A nanobody against a Hyphomicrobiales glutathione S-transferase

This site on glutathione S-transferase from Hyphomicrobiales posed a problem of mixed chemistry. Aromatic and aliphatic side chains on its helices lay among lysines, arginines, glutamates and short loops. A binder had to cover the greasy surface while leaving the charged groups around it with either water or a suitable partner. All structures and effects on binding described here were computed, and none has been checked by experiment.

Target sequence: MYQAVGAPGSRLTRVLWMLEELGEPYEIVKAKQHSETMRRYNPSGKMPALVDGDFVLTDSAAICTYLSKKHAEKGFGPEPGLRGEAEMEAWMQFAQSELEAPLWNKLRHKFILPETYRADVSAATAHDFANEVKALEAKLGGRTYALGDRFSAADVILGHCGQWARGGKFAVESDEVNAYFERVLGRPALARAREREKETAAA

Starting nanobody (VHH): QVQLVESGGGLVQPGGRLRLSCAASGFTFDDALMQWYRQSPGTERELVAAIFMNGLFTDYGDSVKGRFTISRDNAKTTVYLEMNSLKPEDTATYYCSAGYGTDDYWGRGTQVTVSS

Predicted structure:
């Protein structure tokens, strides 16, 4: 049984979504960023973490990759071999380091940084995100999912960025990218993950 | 389409309590940044409280921190503002706001008056 460590509504959603797509049993261990509990799993205090027996893994993209490859027969991992693995890794890196970055920076300045370090970064982050949407459109190239015809761990990270963007007041000025986000965010597994988060938040 | 309906305002004595509600519909509520603003005549709207990512992140205006609490009930698609230790300077029209995509949505507001 997996343990998914973090706070409902954070990047923990990516881990729960991946586990629901796989149909694997798990429990949620509630922990807030930089809490004593969270530091037991990640010295930086950042969430989420995954516990698989005696193995503890951090970083939501790494966790989703790990799960997709551990359960490769379920069909959510990279195509086998060097090139297939490289392709999914490139998507995971794009999603986390380029698409997510403006989303994260805006969140930091509104809610997380000490007030003396906050700036109004709305214009800069909107500009950067718009450029990354153009990049995403070009990379998708009309395909249904990041890796082509099948949903993968890459779409979990990209889709979560789409959810984040909508809630954070970021424009998605591309019909193709909007349609892509509607497609991936409409998956039943995400709905189950969000319901599980609501139950956990209420407990 | 998108609707935000505030309720719970009224007249209250200094030191009193009120709970405002904002019933929301027409958008994906759980994903939205939800905010309370207030405005007195002749002033600009000021941020009172904000809540994002299923309640994980909250923020408050300096003048209300420690006295007001924002919360949300995603099952009821409702945002709340618990107002304690009310002061005459809290008198204002209180507005619920939602951001989703590039759009800002506003309710009609509810009046809170703090006086003896």
């Amino acid at each position: 049984m997996y343990q998914a460590v973090g706070a409902p509504g954070s990047r923990l959603t990516r881990v729960l979504w991946m586990l629901e797509e796989l149909g694997e049993p798990y429990e949620i261990v509630k922990a807030k960023q930089h809490s004593e509990t969270m530091r037991r799993y990640n010295p930086s205090g950042k969430m989420p973490a995954l516990v698989d027996g005696d193995f503890v893994l951090t970083d939501s993209a790494a966790i989703c990759t790990y799960l997709s490859k551990k359960h490769a027969e379920k069909g959510f991992g990279p195509e086998p071999g060097l090139r297939g693995e490289a392709e999914m890794e490139a998507w995971m890196q794009f999603a986390q380091s380029e698409l997510e970055a403006p989303l994260w920076n805006k969140l930091r300045h509104k809610f997380i940084l000490p007030e003396t370090y906050r700036a109004d970064v709305s214009a800069a982050t909107a500009h950067d995100f718009a450029n990354e949407v153009k990049a995403l459109e070009a990379k998708l190239g009309g395909r249904t999912y990041a890796l082509g015809d099948r949903f993968s761990a890459a779409d979990v990270i990209l889709g979560h960025c789409g959810q984040w963007a909508r809630g954070g007041k970021f424009a998605v000025e591309s019909d193709e990218v909007n349609a892509y986000f509607e497609r991936v965010l409409g998956r039943p597994a995400l709905a189950r993950a969000r319901e599980r988060e609501k139950e956990t938040a209420a407990a | 389409q998108v609707q935000l309906v505030e309720s719970g305002g009224g007249l209250v004595q200094p030191g009193g309590r009120l709970r405002l509600s904002c019933a929301a519909s027409g958008f994906t509520f759980d994903d939205a940044l939800m905010q309370w603003y207030r405005q007195s005549p002749g002033t600009e709207r000021e941020l009172v409280a904000a809540i994002f990512m299923n309640g994980l992140f909250t923020d408050y205006g300096d003048s209300v921190k420690g006295r007001f609490t924002i919360s949300r009930d995603n099952a009821k698609t409702t945002v709340y503002l618990e107002m304690n230790s009310l002061k005459p300077e809290d008198t204002a029209t209180y507005y619920c706001s939602a951001g989703y995509g590039t759009d800002d949505y506003w309710g009609r507001g509810t009046q809170v008056t703090v006086s003896s």

Residues are numbered sequentially along each chain, without an antibody numbering scheme. In the starting model, the binder's CDR2 and L33 of CDR1 covered the hydrophobic patch around target L107, F111 and W164. The CDR1 aspartates paired with target R194 and K198, and CDR3 lay along the target's R166 to A171 stretch. Every mutation was in the binder, and each step was built on and compared with the template, meaning the best design up to that point.

The first step, F57Y in CDR2, gave a predicted gain. The phenylalanine had rested against target L107, F111 and I112, and the tyrosine touched the same residues. Tyrosine keeps the aromatic ring that suits such a patch and adds a hydroxyl that can face water, but no new hydrogen bond to the target appeared, so the contacts did not explain the gain. Y57 entered the template.

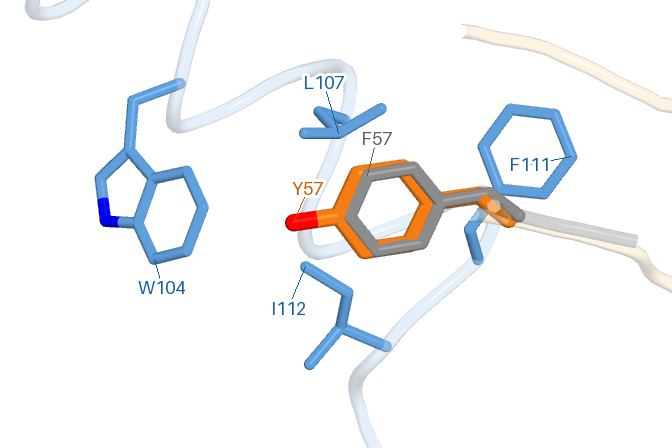
F57Y beside target W104, L107, F111 and I112, with the old side chain in gray, the new one in orange and the target's residues in blue. The close-ups each come from a single predicted structure, whose polar contacts are dashed; the description keeps to bonds found in a majority of the models.

With L33T/Y57H/Y100N/G101H, the predicted effect was strongly negative. No reliable pose emerged for the variant. In the template, L33 had packed against target K110 and F111, Y57 had covered the hydrophobic patch, and Y100 and G101 had held target R166 through packing and a backbone hydrogen bond, respectively. Putting polar side chains into all three CDRs may have weakened several footholds at once, though no single mutation could be blamed. The template stayed as it was.

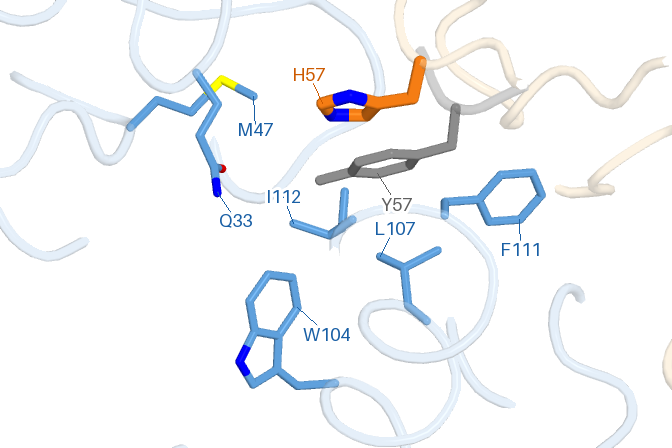
Y57H with target residues Q33, M47, W104, L107, F111 and I112.

F52D in CDR2 left predicted binding about the same. F52 had reached target L107, F111, W164, G167 and G168, whereas the aspartate touched only F111, and binder M53 also lost its contact with target W164. Exchanging a well-packed ring for a small charged group would normally be costly, and the contacts offered no reason why it was tolerated. F52 was retained.

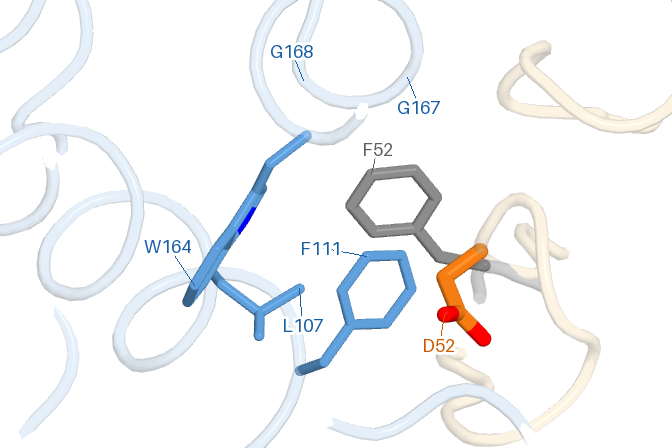
F52D with target L107, F111, W164, G167 and G168.

A large predicted loss followed M53H/Y100E/T102W/D104Y, which could not be placed on the target with confidence. M53 in CDR2 had lain against target L107 and W164, a good setting for a flexible, nonpolar side chain. In CDR3, Y100 had touched target R166, T102 had touched A171, and D104 had formed a salt bridge with K169. Removing that charge partner and adding bulky rings could both have hurt, but the effects could not be separated. None of these mutations was kept.

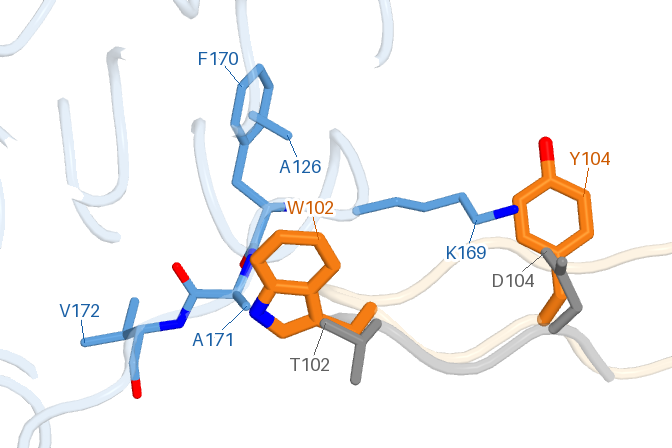
T102W and D104Y near target A126, K169, F170, A171 and V172, with the variant laid onto the earlier design's pose.

T102P on its own was predicted to bind far more weakly. The threonine in CDR3 had packed against target A171, and the proline variant had no dependable pose in which to look for that contact. Proline removes a backbone NH and restricts the shape of a loop, which might have mattered with this particular set of neighbors. The cause remained uncertain, and the template kept T102.

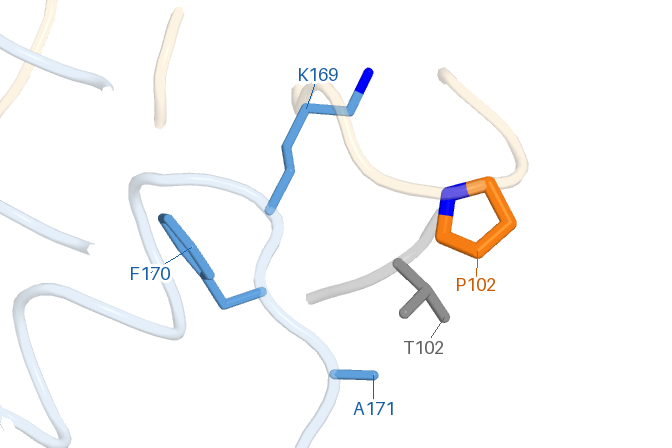
T102P near target K169, F170 and A171, with the variant laid onto the earlier design's pose.

A50P also made the modelled interaction much weaker. A50, at the start of CDR2, had set its methyl group against target F111, and the variant again lacked a trustworthy pose. This position usually belongs to a beta strand in a nanobody, so proline may have disturbed the backbone that presents CDR2. The alanine stayed.

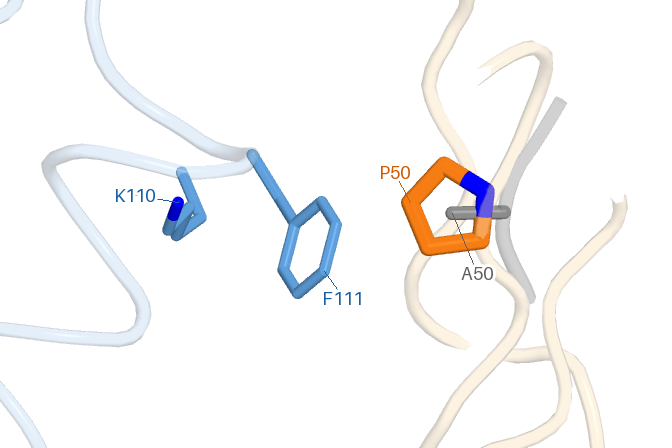
A50P beside target K110 and F111.

The modelled interaction got stronger with N54L in CDR2. The asparagine had only grazed target G9 and E197, while the leucine packed against P8, G9, R194, E197 and K198. Although several of these residues are charged, their side chains have long hydrocarbon stems, and leucine probably filled the space between those stems and the target's N-terminal loop. Nearby, binder D30 gained packing against target K198, D31 gained a hydrogen bond to target Q163, and M53 reached target G9. L54 joined Y57 in the template.

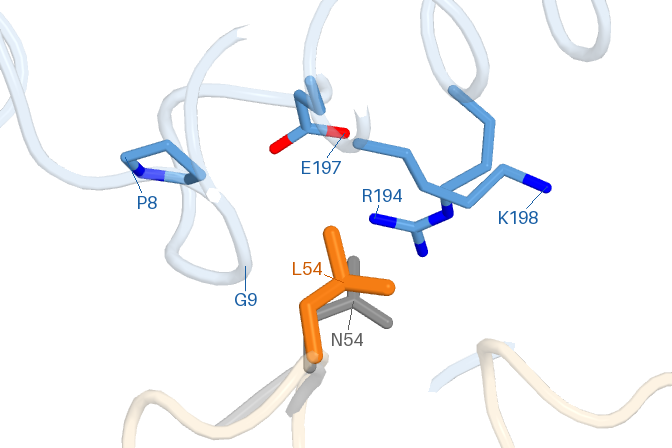
N54L among target P8, G9, R194, E197 and K198.

For A50P/L54V/Y57T/Y100W, the result was a large predicted loss. The binder shifted on the target. W100, replacing a tyrosine that had contacted target Q163 and R166, spread over the hydrophobic patch, including L103, L107, F111 and W164, and hydrogen-bonded to the backbone at K106 and G168. P50 still touched target F111, but the shorter V54 kept only P8 and E197, and T57 made no consistent contact.

In this pose, binder D31 paired with target R166, and binder Q35 and L47 reached target F111, while D30 lost target K198 and D31 lost its hydrogen bond to Q163. The extensive tryptophan packing apparently did not make up for what was given up elsewhere, and the variant was set aside.

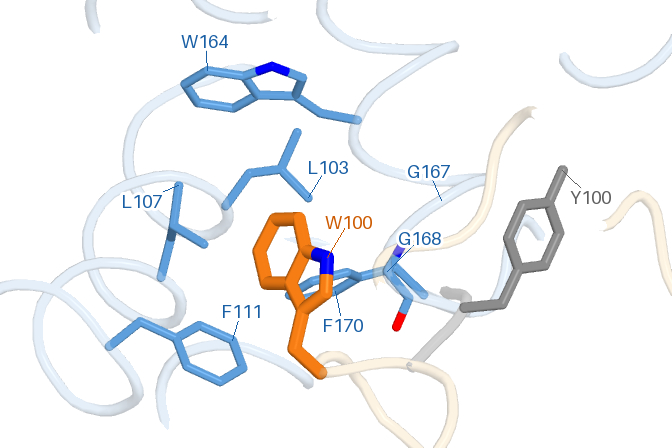
Y100W with target L103, L107, F111, W164, G167, G168 and F170, with the old binder laid onto the new pose.

D31Q in CDR1 had a negative predicted effect. The aspartate had formed a salt bridge with target R194 and a hydrogen bond to Q163, whereas the neutral glutamine merely packed against Q163. Binder L33 also lost contact with target K110, and L54 with target R194. The negative charge probably helped to seat this edge of the interface against the arginine, and D31 remained.

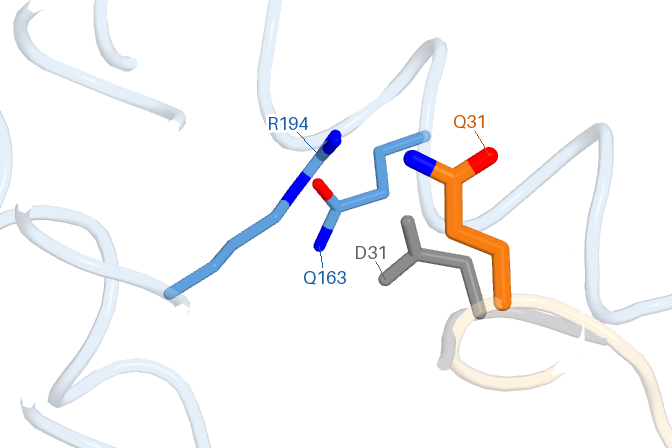
D31Q beside target Q163 and R194.

D59Q in CDR2 produced no clear change in predicted binding. D59 had touched target F111 and occupied a mixed electrostatic setting, paired with R118 but close to the like charge of E115. Glutamine gave up both the attraction and the repulsion, kept F111 and hydrogen-bonded to target K110, so the changes may have cancelled. The hydrogen bond from binder D31 to target Q163 disappeared too, suggesting that the salt bridge had been the more important loss in D31Q. The template was unchanged.

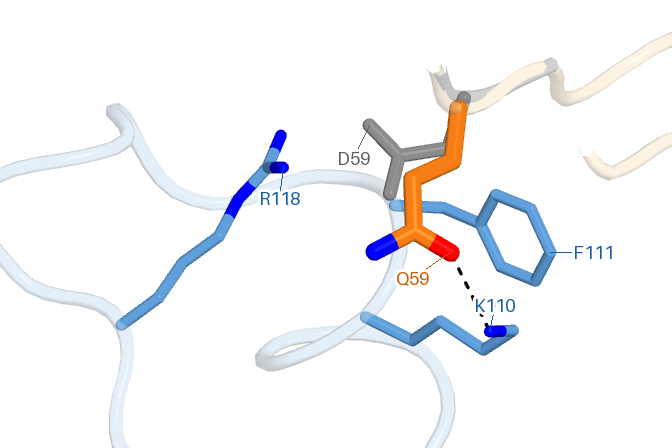
D59Q with target K110, F111 and R118.

The combination A32S/D59G/G99A/T102P was predicted to bind more tightly. S32 in CDR1 only brushed target G167, as the alanine had. G59 shed the aspartate's charge interactions and most of its contact with target F111. In CDR3, A99 packed against target K169, which the glycine had hardly reached, and P102 preserved the contact with target A171. Binder Q35 gained a hydrogen bond to target K110 and D104 gained packing against K169, although the bond between D31 and target Q163 was lost.

Closer packing around target K169 was a plausible contributor, but no mutation could be credited individually. T102P had caused a large predicted loss when made alone on an earlier template, so its effect appeared to depend on the surrounding sequence. All four mutations were carried forward.

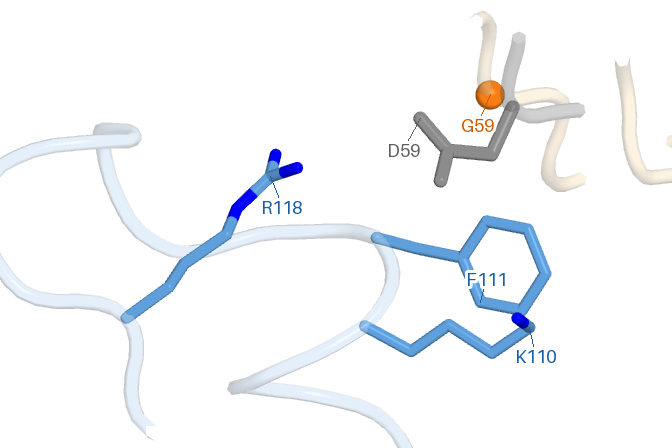
D59G with target K110, F111 and R118.

M53F/L54G/Y57F/A99S brought a steep predicted loss. The variant had no well-defined pose. It put a rigid ring where M53 had fitted against target G9, L107 and W164, removed the leucine side chain next to target P8, and made the residue touching target K169 polar. It also reversed F57Y. Undoing packing at positions 54 and 57, where single mutations had earlier brought predicted gains, probably contributed, but each mutation's share was unknown. The template was retained.

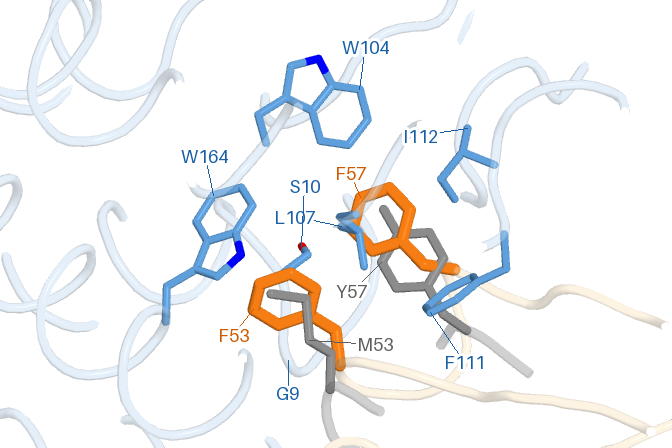
Y57F and M53F with target G9, S10, W104, L107, F111, I112 and W164.

The predicted effect of G59R was roughly neutral. Where glycine had scarcely touched target F111, arginine packed against K110 and F111 and hydrogen-bonded to the K110 backbone. It also brought a positive charge close to target K110 and R118, which may have offset the new contacts. Together with D59Q, this suggested a tolerant position, and G59 stayed.

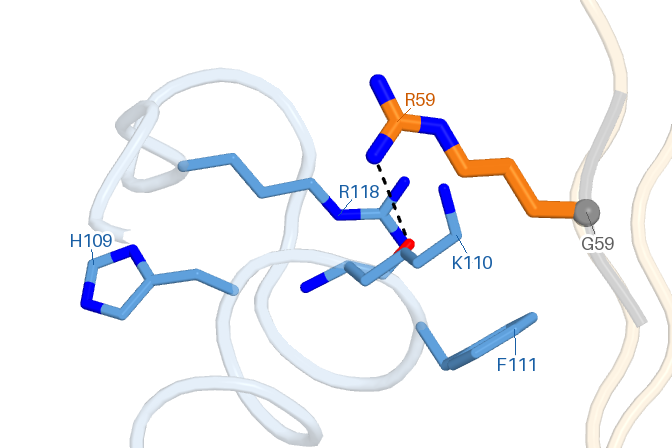
G59R near target H109, K110, F111 and R118.

G101E in CDR3 weakened the modelled interaction. Glycine had made a backbone-to-backbone hydrogen bond with target R166, and glutamate exchanged it for a salt bridge with the same residue. An exposed ion pair competes with water and may have been worth less than the close backbone approach that glycine allowed. G101 was kept.

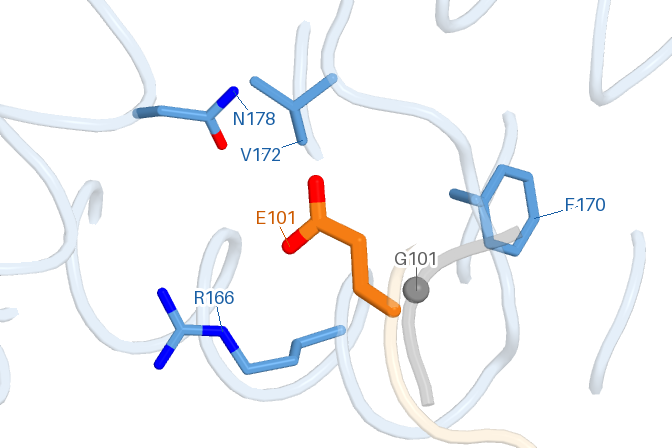
G101E near target R166, F170, V172 and N178.

Y100E, at the neighboring position, made little predicted difference. Both the tyrosine and the glutamate packed against target R166, and no salt bridge formed despite the opposite charges. The aromatic ring therefore seemed dispensable in this template, which hinted that Y100E had not been the main problem in M53H/Y100E/T102W/D104Y. Y100 remained in place.

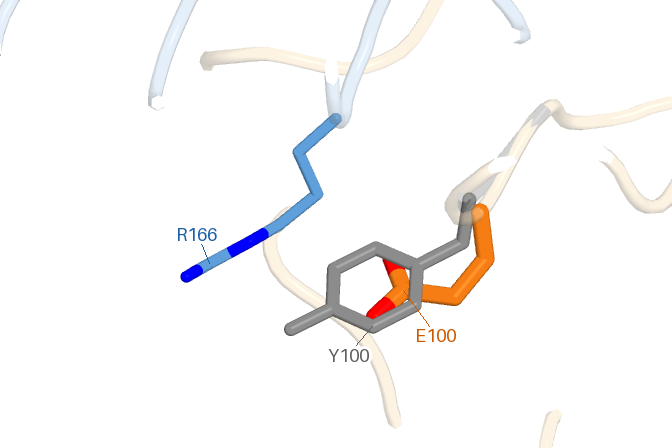
Y100E beside target R166.

With L33Y in CDR1, the design was predicted to bind much more weakly. Leucine had packed against target K110 and F111 while its backbone hydrogen-bonded to G167. Tyrosine lost those interactions and lay against target G167 and G168 instead. Binder D30 also lost its packing against target R194, Q35 its hydrogen bond to K110, and F52 its contact with W164. The larger ring probably did not fit the leucine's space and unsettled the surrounding interface, and it was not adopted.

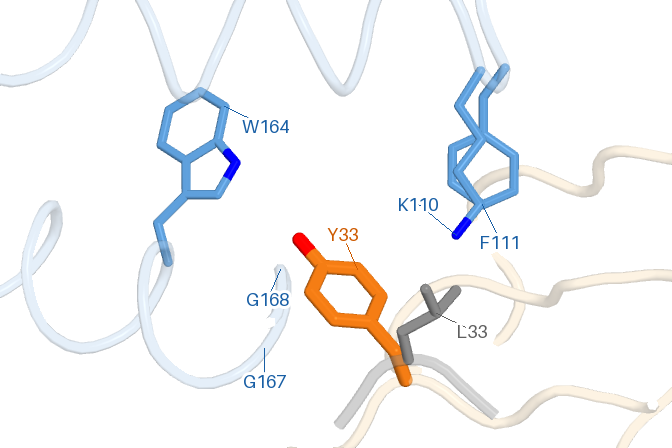
L33Y with target K110, F111, W164, G167 and G168.

The best design overall carried A32S/N54L/F57Y/D59G/G99A/T102P. Its interface was modelled with confidence, and it was predicted to bind far more tightly than the starting nanobody.

Final sequence: QVQLVESGGGLVQPGGRLRLSCAASGFTFDDSLMQWYRQSPGTERELVAAIFMLGLYTGYGDSVKGRFTISRDNAKTTVYLEMNSLKPEDTATYYCSAAYGPDDYWGRGTQVTVSS

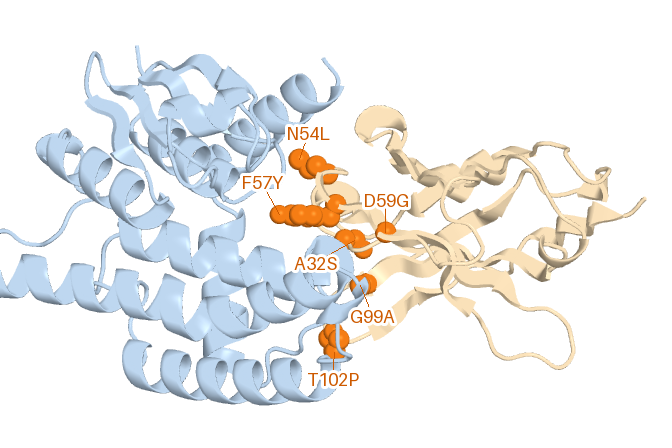
The whole final complex, with the target in pale blue, the binder in pale orange and the side chains that differ from the start as orange spheres.

For this target, the predictions favored nonpolar cover of the patch around L107, F111 and W164, with leucine at binder position 33, alanine at 50 and tyrosine at 57. Binder F52 and M53 also packed there, although F52 proved replaceable and M53 was never changed alone. Leucine at 54 suited the space between target P8 and the stems of R194, E197 and K198. At the rim, the models favored aspartate at 31 opposite target R194, and glycine at 101 for the backbone bond to target R166. Binder D30 and D104 supplied salt bridges to target K198 and K169, though neither was tested in isolation.

Binder positions 59 and 100 tolerated quite different side chains, while S32, G59, A99 and P102 were supported only as a group. The predictions argued against a bulky ring at 33, proline at 50, proline at 102 without its accompanying changes, removing the charge at 31, and trading the backbone hydrogen bond at 101 for a salt bridge.